# Fitting a helical minibinder to a YcfA family protein

A proline sits in a loop of the target, a YcfA family protein, with lysines and arginines close by. Its nonpolar ring is a landmark on a largely charged and polar surface, which a 90-residue minibinder faces with three helices.

Target sequence: MVKSRRYRGNDIINSLTNKGFERKNSHHIKLILKIDGKKTPIRTKISHSDRTTEISDNIIKKIARQLSFVNSDNKIDWDSFGRFIECSMSYEEYVGYLKDRGVI

Starting binder sequence: ESEEERAERREFRRNMFRQLRSVSRALARGASRSEIQLHIFRLYLVGVQFSDFSPRIERLAQQLQRAFKRGDRRATRRLLRRLARAARRL

Modelled complex:
């Protein structure tokens, strides 16, 4: 069962910044994962207008894919994404998840 | 395009060529189908991470994954060439 996909931009931003993503404010809010102070390819962005509003399904799907929550059949791993945003997946679990995908 | 965007584009290009080489090396050494599929999946993930720069690369990587899965060797080689060309234009 897919967990609720009703997230505000701030829910995403707060979760990511608490888990080692560096926030940079420019035209968009950019979030880049750093490991040991070094930037990784893992990144997403959120428009400033989406901070306090519910993010559309299409944008949530893009964020989940950019954070590498996809299975080998290219379907989104909604359970892991939900655990990550709702803070029941630790930073260390996420790093392991990324290493299994070969993206870091 | 800003300095930051240029740096991200260079990062995208570097990661694309790294993964394209990994797929090519696996094919050349006759690696197992599952090993080659894993390298192609990793190439697709690079395309997803940087899709704002090139949605076309993401689509081509997805097509490559499907072509390899169905055993279409001609389409697989053609799509690798298209991806290499697209990456050179980044």
């Amino acid at each position: 069962m897919v967990k609720s996909r009703r997230y505000r931009g701030n829910d995403i931003i707060n979760s990511l910044t608490n888990k080692g993503f560096e926030r940079k404010n420019s035209h968009h809010i950019k979030l880049i994962l750093k490991i040991d102070g070094k930037k990784t390819p893992i990144r997403t962005k959120i428009s400033h207008s989406d901070r306090t509003t519910e993010i559309s399904d299409n944008i949530i799907k893009k964020i989940a894919r950019q954070l590498s929550f996809v299975n080998s059949d290219n379907k989104i791993d909604w359970d892991s994404f939900g655990r990550f945003i709702e803070c029941s997946m630790s930073y260390e679990e996420y790093v392991g998840y990324l290493k299994d995908r070969g993206v870091i | 395009e800003s300095e930051e965007e240029r740096a991200e584009r260079r990062e995208f290009r570097r990661n694309m060529f790294r993964q394209l080489r990994s797929v090519s090396r696996a094919l050349a050494r006759g690696a197992s189908r599952s090993e080659i599929q894993l390298h192609i999946f990793r190439l697709y993930l690079v395309g997803v991470q940087f899709s704002d720069f090139s949605p076309r690369i993401e689509r081509l990587a997805q097509q490559l994954q499907r072509a390899f899965k169905r055993g279409d060797r001609r389409a697989t080689r053609r799509l690798l060439r298209r991806l290499a060309r697209a990456a050179r234009r980044l």

All structures and binding outcomes described here are computational predictions, and none has been measured.

In the starting model, the binder's second helix crosses the site. Its Gln49 rests on the landmark, target Pro41, its Phe41 and Leu45 lie against target Val70, and its Asp52 pairs with target Lys45 and Lys62. Glutamates on the first helix meet other basic target residues, while the third helix reaches target Ser72 and Asn74. Mutations always refer to the binder, and each variant is built from, and compared with, the best design so far.

## The central helix

Arg42Asp + Leu45Phe is predicted to diminish binding greatly, leaving no reliable model of the complex. Binder Arg42 had hydrogen-bonded to the backbone of target Arg101, and binder Leu45 had nestled against target Val70, Arg101 and Val103. Aspartate cannot donate that hydrogen bond, and phenylalanine may be too large for the leucine's place. Either could be responsible.

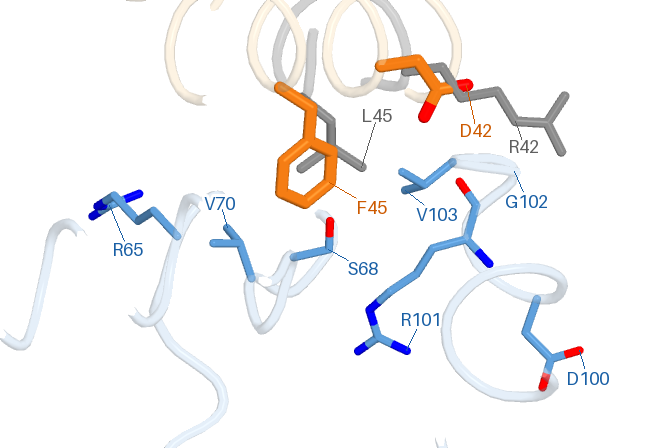
Arg42Asp and Leu45Phe near target Val70, Arg101 and Val103, with old side chains gray, new ones orange and target residues blue. Throughout, dashed lines are the polar contacts of just the one model drawn; some don't hold up in repeat predictions, and the text doesn't count them.

With Phe41Tyr + Val48Asn, computed binding goes up sharply. The binder's ring at position 41 still lies against target Val70, Asn71 and Ser72, but now also hydrogen-bonds to the Val70 backbone and to Arg101. Tyrosine suits such a loop because it offers both a flat surface and a polar tip. Binder Asn48 touches target Arg65 just as valine did, so the tyrosine is the likelier contributor, although this pair cannot prove it. Both mutations are carried forward into the new best design so far.

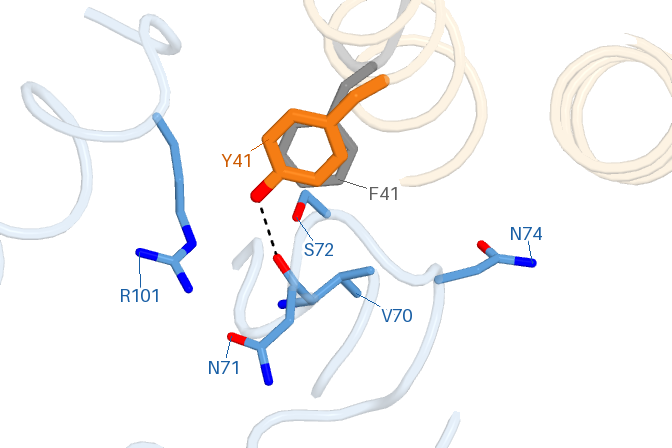
Phe41Tyr beside target Val70, Asn71, Ser72 and Arg101.

Computed binding falls steeply with Asn48Gln + Phe50Met, and no dependable bound arrangement emerges. Binder Asn48 had leaned on target Arg65, and binder Phe50 on target Pro41. Aromatic rings stack well against proline, so a flexible methionine may be a poor substitute, but the longer side chain at 48 could also contribute.

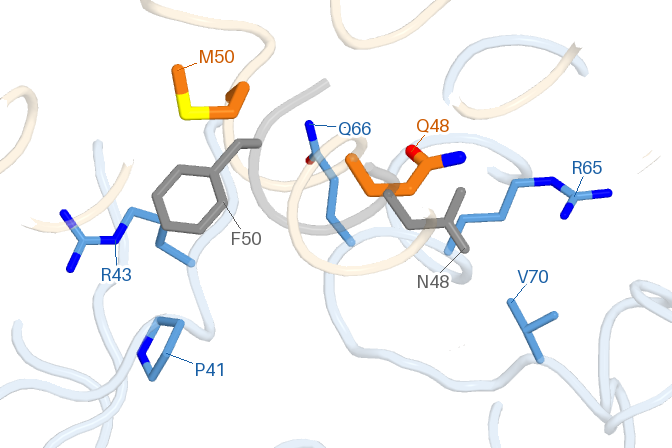
Asn48Gln and Phe50Met near target Pro41, Arg43 and Arg65.

Gln49Tyr + Ser51Leu is predicted to diminish binding severely, again without a trustworthy complex. In the best design so far, binder Gln49 touches target Ile42 and hydrogen-bonds to Ser68, while binder Ser51 hydrogen-bonds to target Gln66. Larger, more hydrophobic replacements probably disrupt this close polar fit.

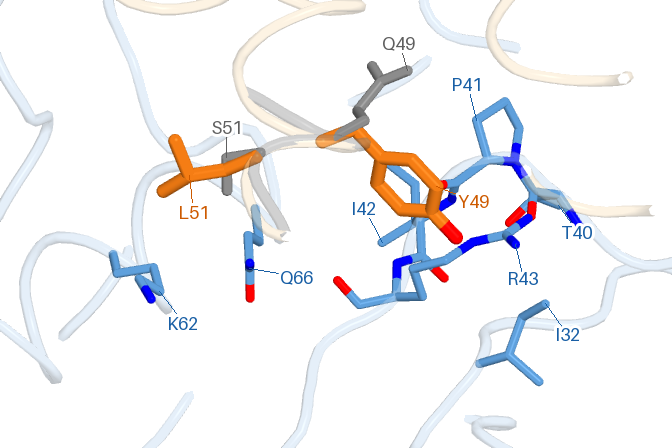
Gln49Tyr and Ser51Leu superimposed on the earlier design's pose, near target Pro41, Ile42 and Gln66.

## The Asn74 loop and the flanking helices

For Glu5Gly + Tyr44Phe + Leu45Ile, computed binding goes down. Binder Phe44 keeps the tyrosine's contacts with target Val70 and Asn74, but Ile45 leaves Val70 for Ser68 and Val103. Gly5 gives up only a glancing contact with target Lys30. Both glycine and the β-branched isoleucine favor helices less than the residues they replace, which may add to the cost of the altered packing.

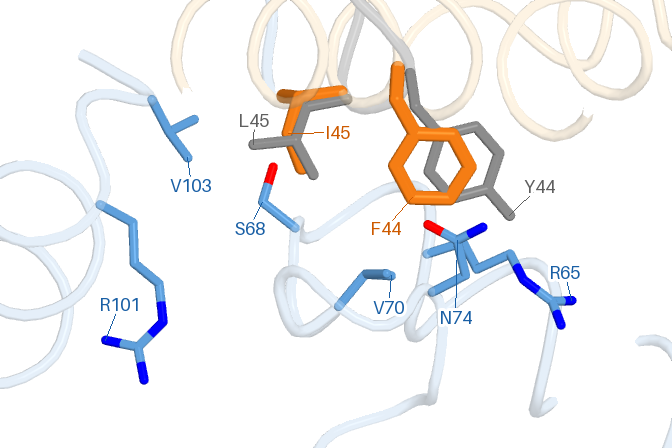
Tyr44Phe and Leu45Ile among target Ser68, Val70, Asn74 and Val103.

Glu58Val + Gln62Leu leaves computed binding essentially unchanged and is not kept. On the binder's third helix, position 58 loses a faint contact with target Arg65, while Leu62 settles against target Asn74, which glutamine had only brushed. These positions appear peripheral enough to accept modest hydrophobic side chains.

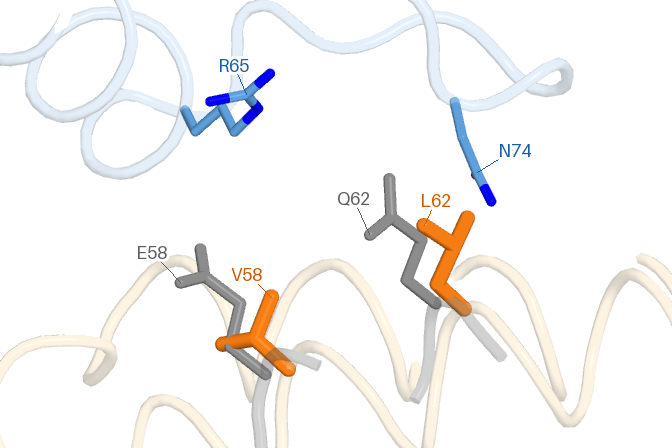
Glu58Val and Gln62Leu beside target Arg65 and Asn74.

Glu11Leu + Tyr44His also makes little difference to predicted binding. Binder Leu11 trades a salt bridge with target Arg43 for nonpolar contact with Thr40 and Pro41. Binder His44 loses contact with target Val70 but hydrogen-bonds to Arg65 and Asn74. The gains and losses may cancel, and the best design so far stays as it is.

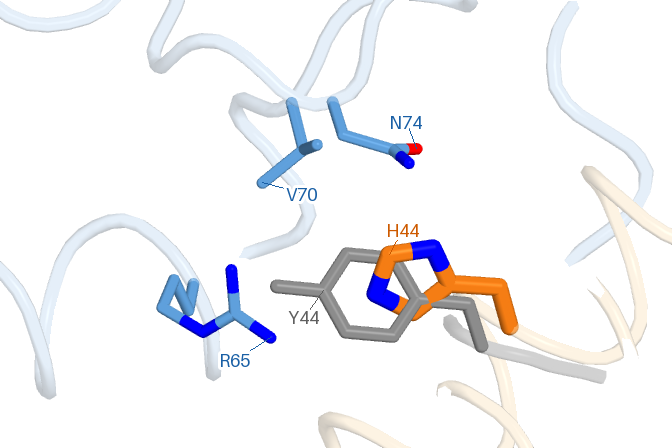
Tyr44His with target Arg65, Val70 and Asn74.

Glu4Met + Gln62Phe sends computed binding far down, and the binder can no longer be placed reliably. Methionine cannot keep the salt bridge from binder Glu4 to target Lys24, and phenylalanine adds bulk near target Asn74. Since leucine was tolerated at binder position 62, hydrophobicity there seems an unlikely cause. These peripheral contacts do not readily explain so large a loss.

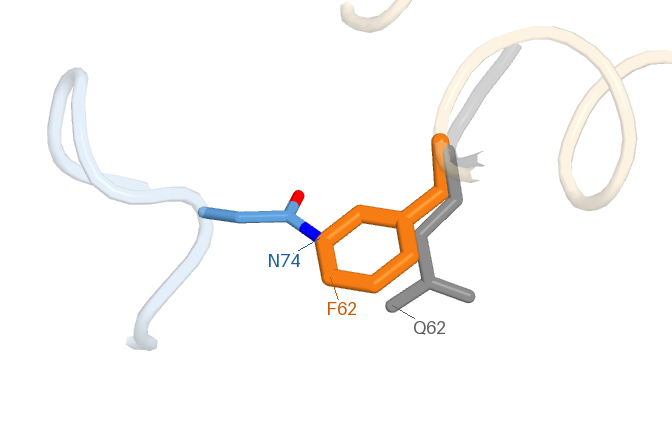
Gln62Phe superimposed on the earlier design's pose, beside target Asn74.

## Around Pro41 and Arg65

Glu4Leu + Gln49Gly is predicted to diminish binding substantially. Binder Leu4 has no lasting contact in place of the salt bridge to target Lys24. Binder Gly49 merely grazes target Pro41 and Arg43, giving up glutamine's contacts with Ile42 and Ser68, and binder Phe50 slips off Pro41. Removing a central side chain plausibly loosens the fit, although the lost charge may matter too.

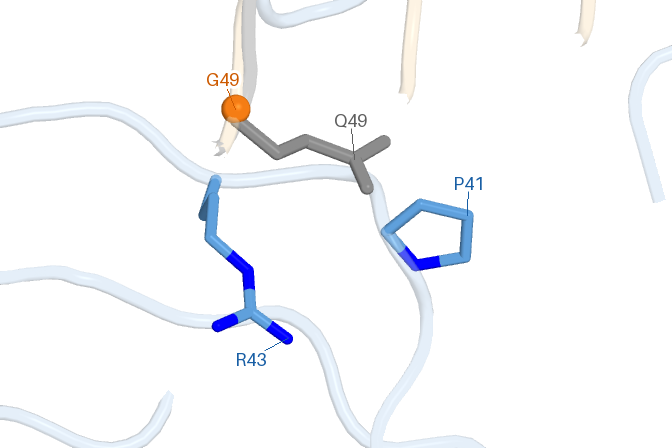
Gln49Gly near target Pro41 and Arg43, with the old binder superimposed on the new pose.

With Tyr44Trp + Asn48Val, computed binding holds about level, and the pair is not adopted. Binder Trp44 touches target Val70 and Asn74 as tyrosine did, and Val48 stays against target Arg65. Restoring the original valine at no evident net cost supports the inference that binder Tyr41 supplied the earlier gain.

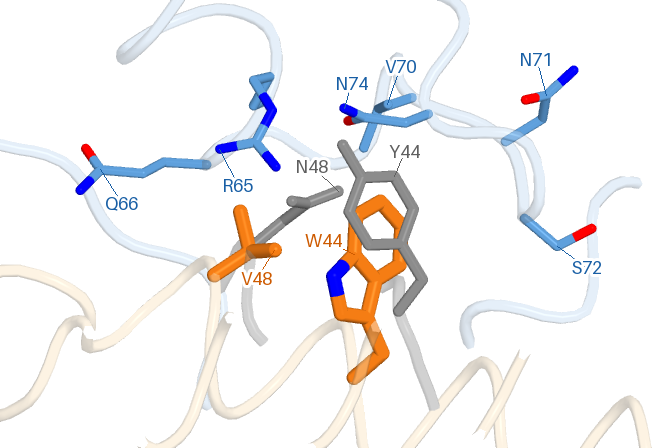
Tyr44Trp and Asn48Val near target Arg65, Val70 and Asn74.

A large fall in computed binding follows Arg42Tyr + Phe50Tyr + Ser51Arg, which yields no credible complex. The mutations alter the binder residues that met the target's Arg101 backbone, Pro41 and Gln66, respectively. Binder Arg51 would also bring a long, positive side chain toward an already basic surface. Their separate effects cannot be told apart.

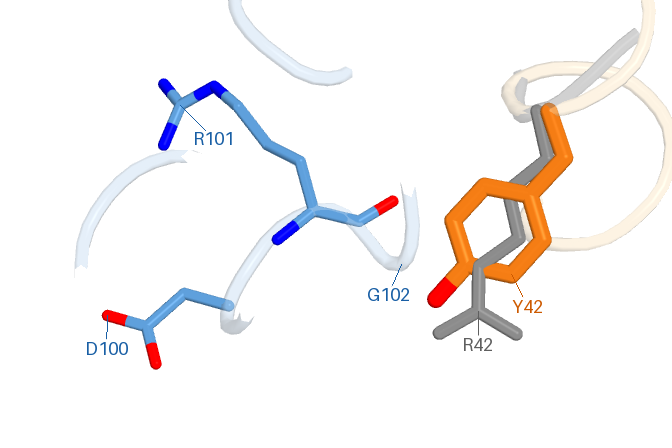
Arg42Tyr superimposed on the earlier design's pose, near target Asp100, Arg101 and Gly102.

Glu58Arg + Arg66Asn is predicted to diminish binding. Binder position 66 makes no stable target contact before or after, whereas the new Arg58 sits close to target Arg65. Because a neutral valine was tolerated at 58, repulsion between the arginines is a likelier explanation than loss of the glutamate.

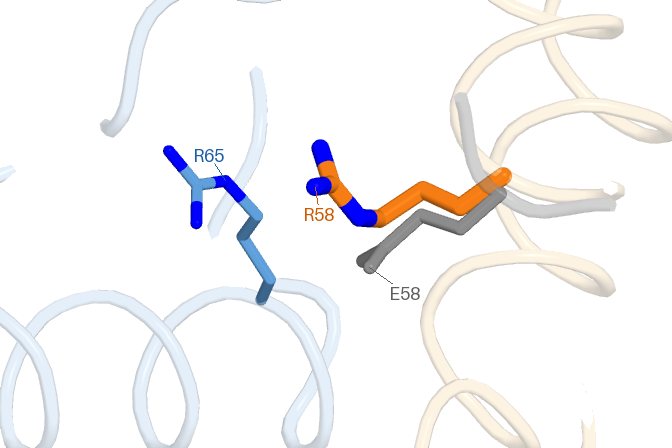
Glu58Arg next to target Arg65.

Computed binding goes down heavily with Tyr44Lys + Asn48Trp + Asp52Leu. Binder Leu52 still touches target Lys45 but loses aspartate's salt bridge to Lys62 and hydrogen bond to Gln66. Binder Lys44 hydrogen-bonds to target Asn74 but leaves Val70, which Trp48 now reaches along with Arg65. Removing an acid and adding a base probably suits this positive surface poorly, and the tryptophan's bulk may add to the problem.

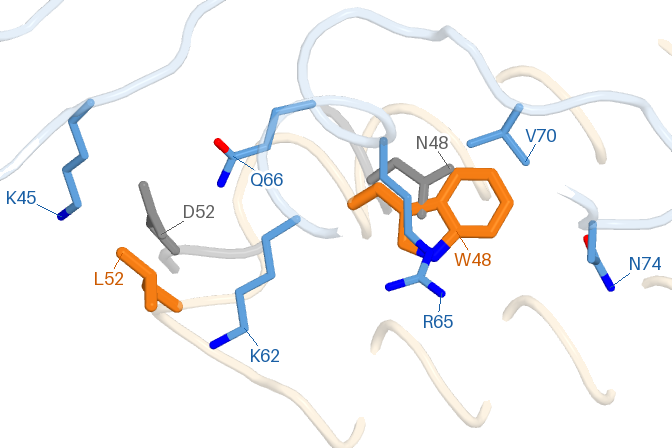
Asn48Trp and Asp52Leu among target Lys45, Lys62, Arg65 and Gln66.

## The loops framing the site

Gln49Glu + Lys69Arg is predicted to diminish binding drastically, with no convincing placement of the binder. Binder Lys69 had only skimmed target Asp73, and arginine retains its charge. Suspicion therefore falls on binder position 49, where glutamate resembles glutamine in shape but cannot donate a hydrogen bond and puts a charge beside target Ile42 and Ser68. Even a basic target need not welcome an acid everywhere.

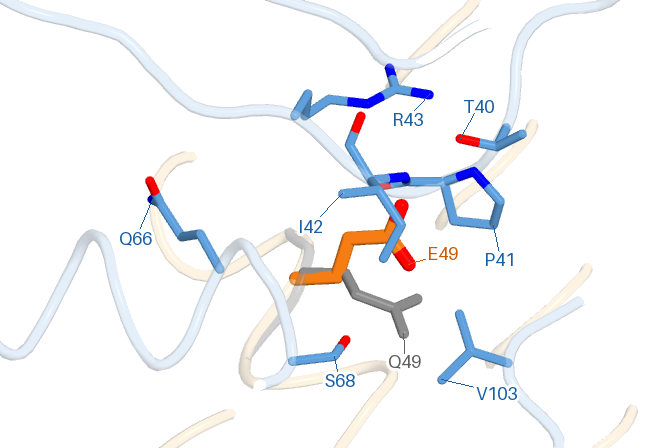
Gln49Glu superimposed on the earlier design's pose, near target Pro41, Ile42 and Ser68.

Under Tyr41Leu + Lys69His, computed binding drops a long way and the binder shifts on the target. Binder Leu41 still touches target Val70 but loses the tyrosine's hydrogen bonds and its contacts with Asn71, Ser72 and Arg101. Binder His69 gives up only the slight contact with target Asp73. This fits the view that the tyrosine holds the helix in position.

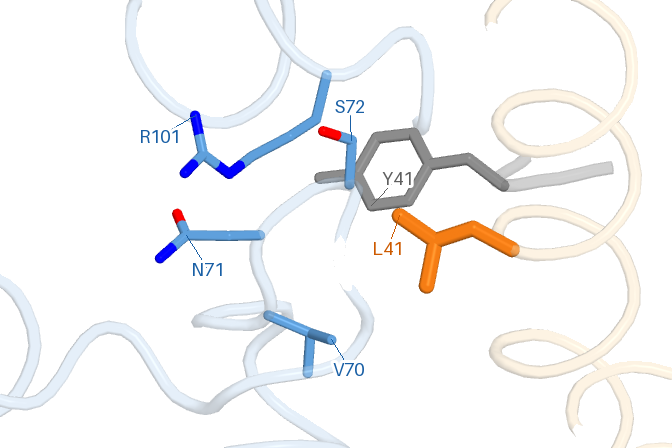
Tyr41Leu with target Val70, Asn71, Ser72 and Arg101.

Arg42Gln + Asn48Trp lowers computed binding, and the binder adopts a different pose. Binder Gln42 fails to maintain the arginine's bond to the target Arg101 backbone. Binder Trp48 lies against target Lys45, Lys62 and Gln66 instead of Arg65, with a backbone hydrogen bond to Lys45. The shorter reach at 42 or the extra bulk at 48 could drive the rearrangement.

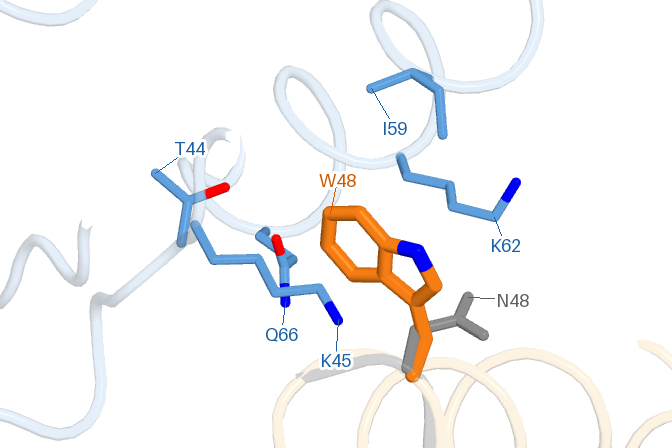
Asn48Trp near target Lys45, Lys62 and Gln66, with the old binder superimposed on the new pose.

Asn15Phe + Tyr44Trp + Asn48Val is predicted to boost binding. Binder Trp44 and Val48 retain their predecessors' contacts with target Val70, Asn74 and Arg65. On the binder's first helix, Phe15 lies against target Thr40 and Pro41, where asparagine had only just reached the proline. The other two mutations were neutral as a pair, so the comparison credits Phe15 in this background, probably because its ring covers the proline's nonpolar surface. All three are carried forward.

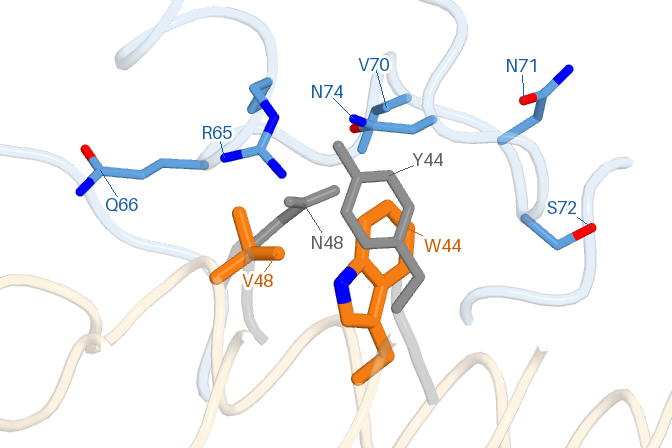
Tyr44Trp and Asn48Val beside target Arg65, Val70 and Asn74.

## What the target wants from a binder

This last variant is the best overall, with a confidently modelled interface and predicted binding far above that of the start. Its net mutations are Asn15Phe + Phe41Tyr + Tyr44Trp, since position 48 has returned to valine.

Final binder sequence: ESEEERAERREFRRFMFRQLRSVSRALARGASRSEIQLHIYRLWLVGVQFSDFSPRIERLAQQLQRAFKRGDRRATRRLLRRLARAARRL

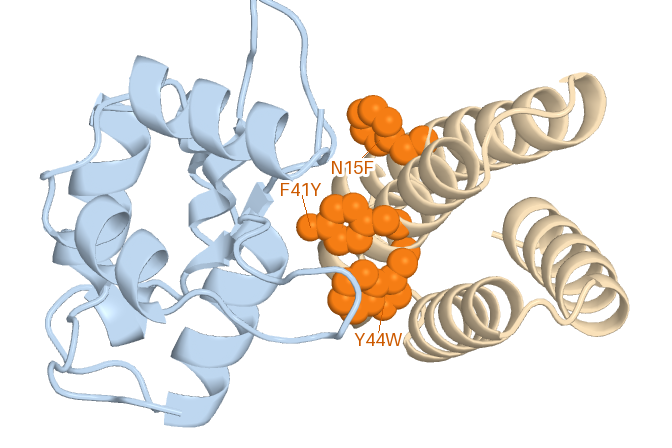
The final complex, with the target pale blue, the binder pale orange and side chains that differ from the start shown as orange spheres.

The predictions favor aromatic rings against two target loops. Binder Phe15 and Phe50 cover target Pro41, while binder Tyr41 lies along Asn71 and Ser72 and hydrogen-bonds to the Val70 backbone. Binder position 44 is more flexible in its demands, accommodating tyrosine, tryptophan or histidine near target Asn74.

The models also favor keeping binder Arg42, which in the final design bonds to the backbone of target Gly102 and Ile104, along with Leu45 against target Val103 and a neutral Gln49 at target Ile42 and Ser68. Small side chains suit binder positions 48 and 51. Acids belong where they meet the target's bases, with binder Asp52 at Lys45 and Lys62, Glu58 at Arg65, and the first helix's glutamates at Lys30, Lys39 and Arg43.

Most of these preferences are inferred from combined mutations. With that caution, the predictions argue against added bulk at binder positions 48 and 51, replacement of binder Tyr41, Arg42 or Gln49, and new positive charge facing target Arg65.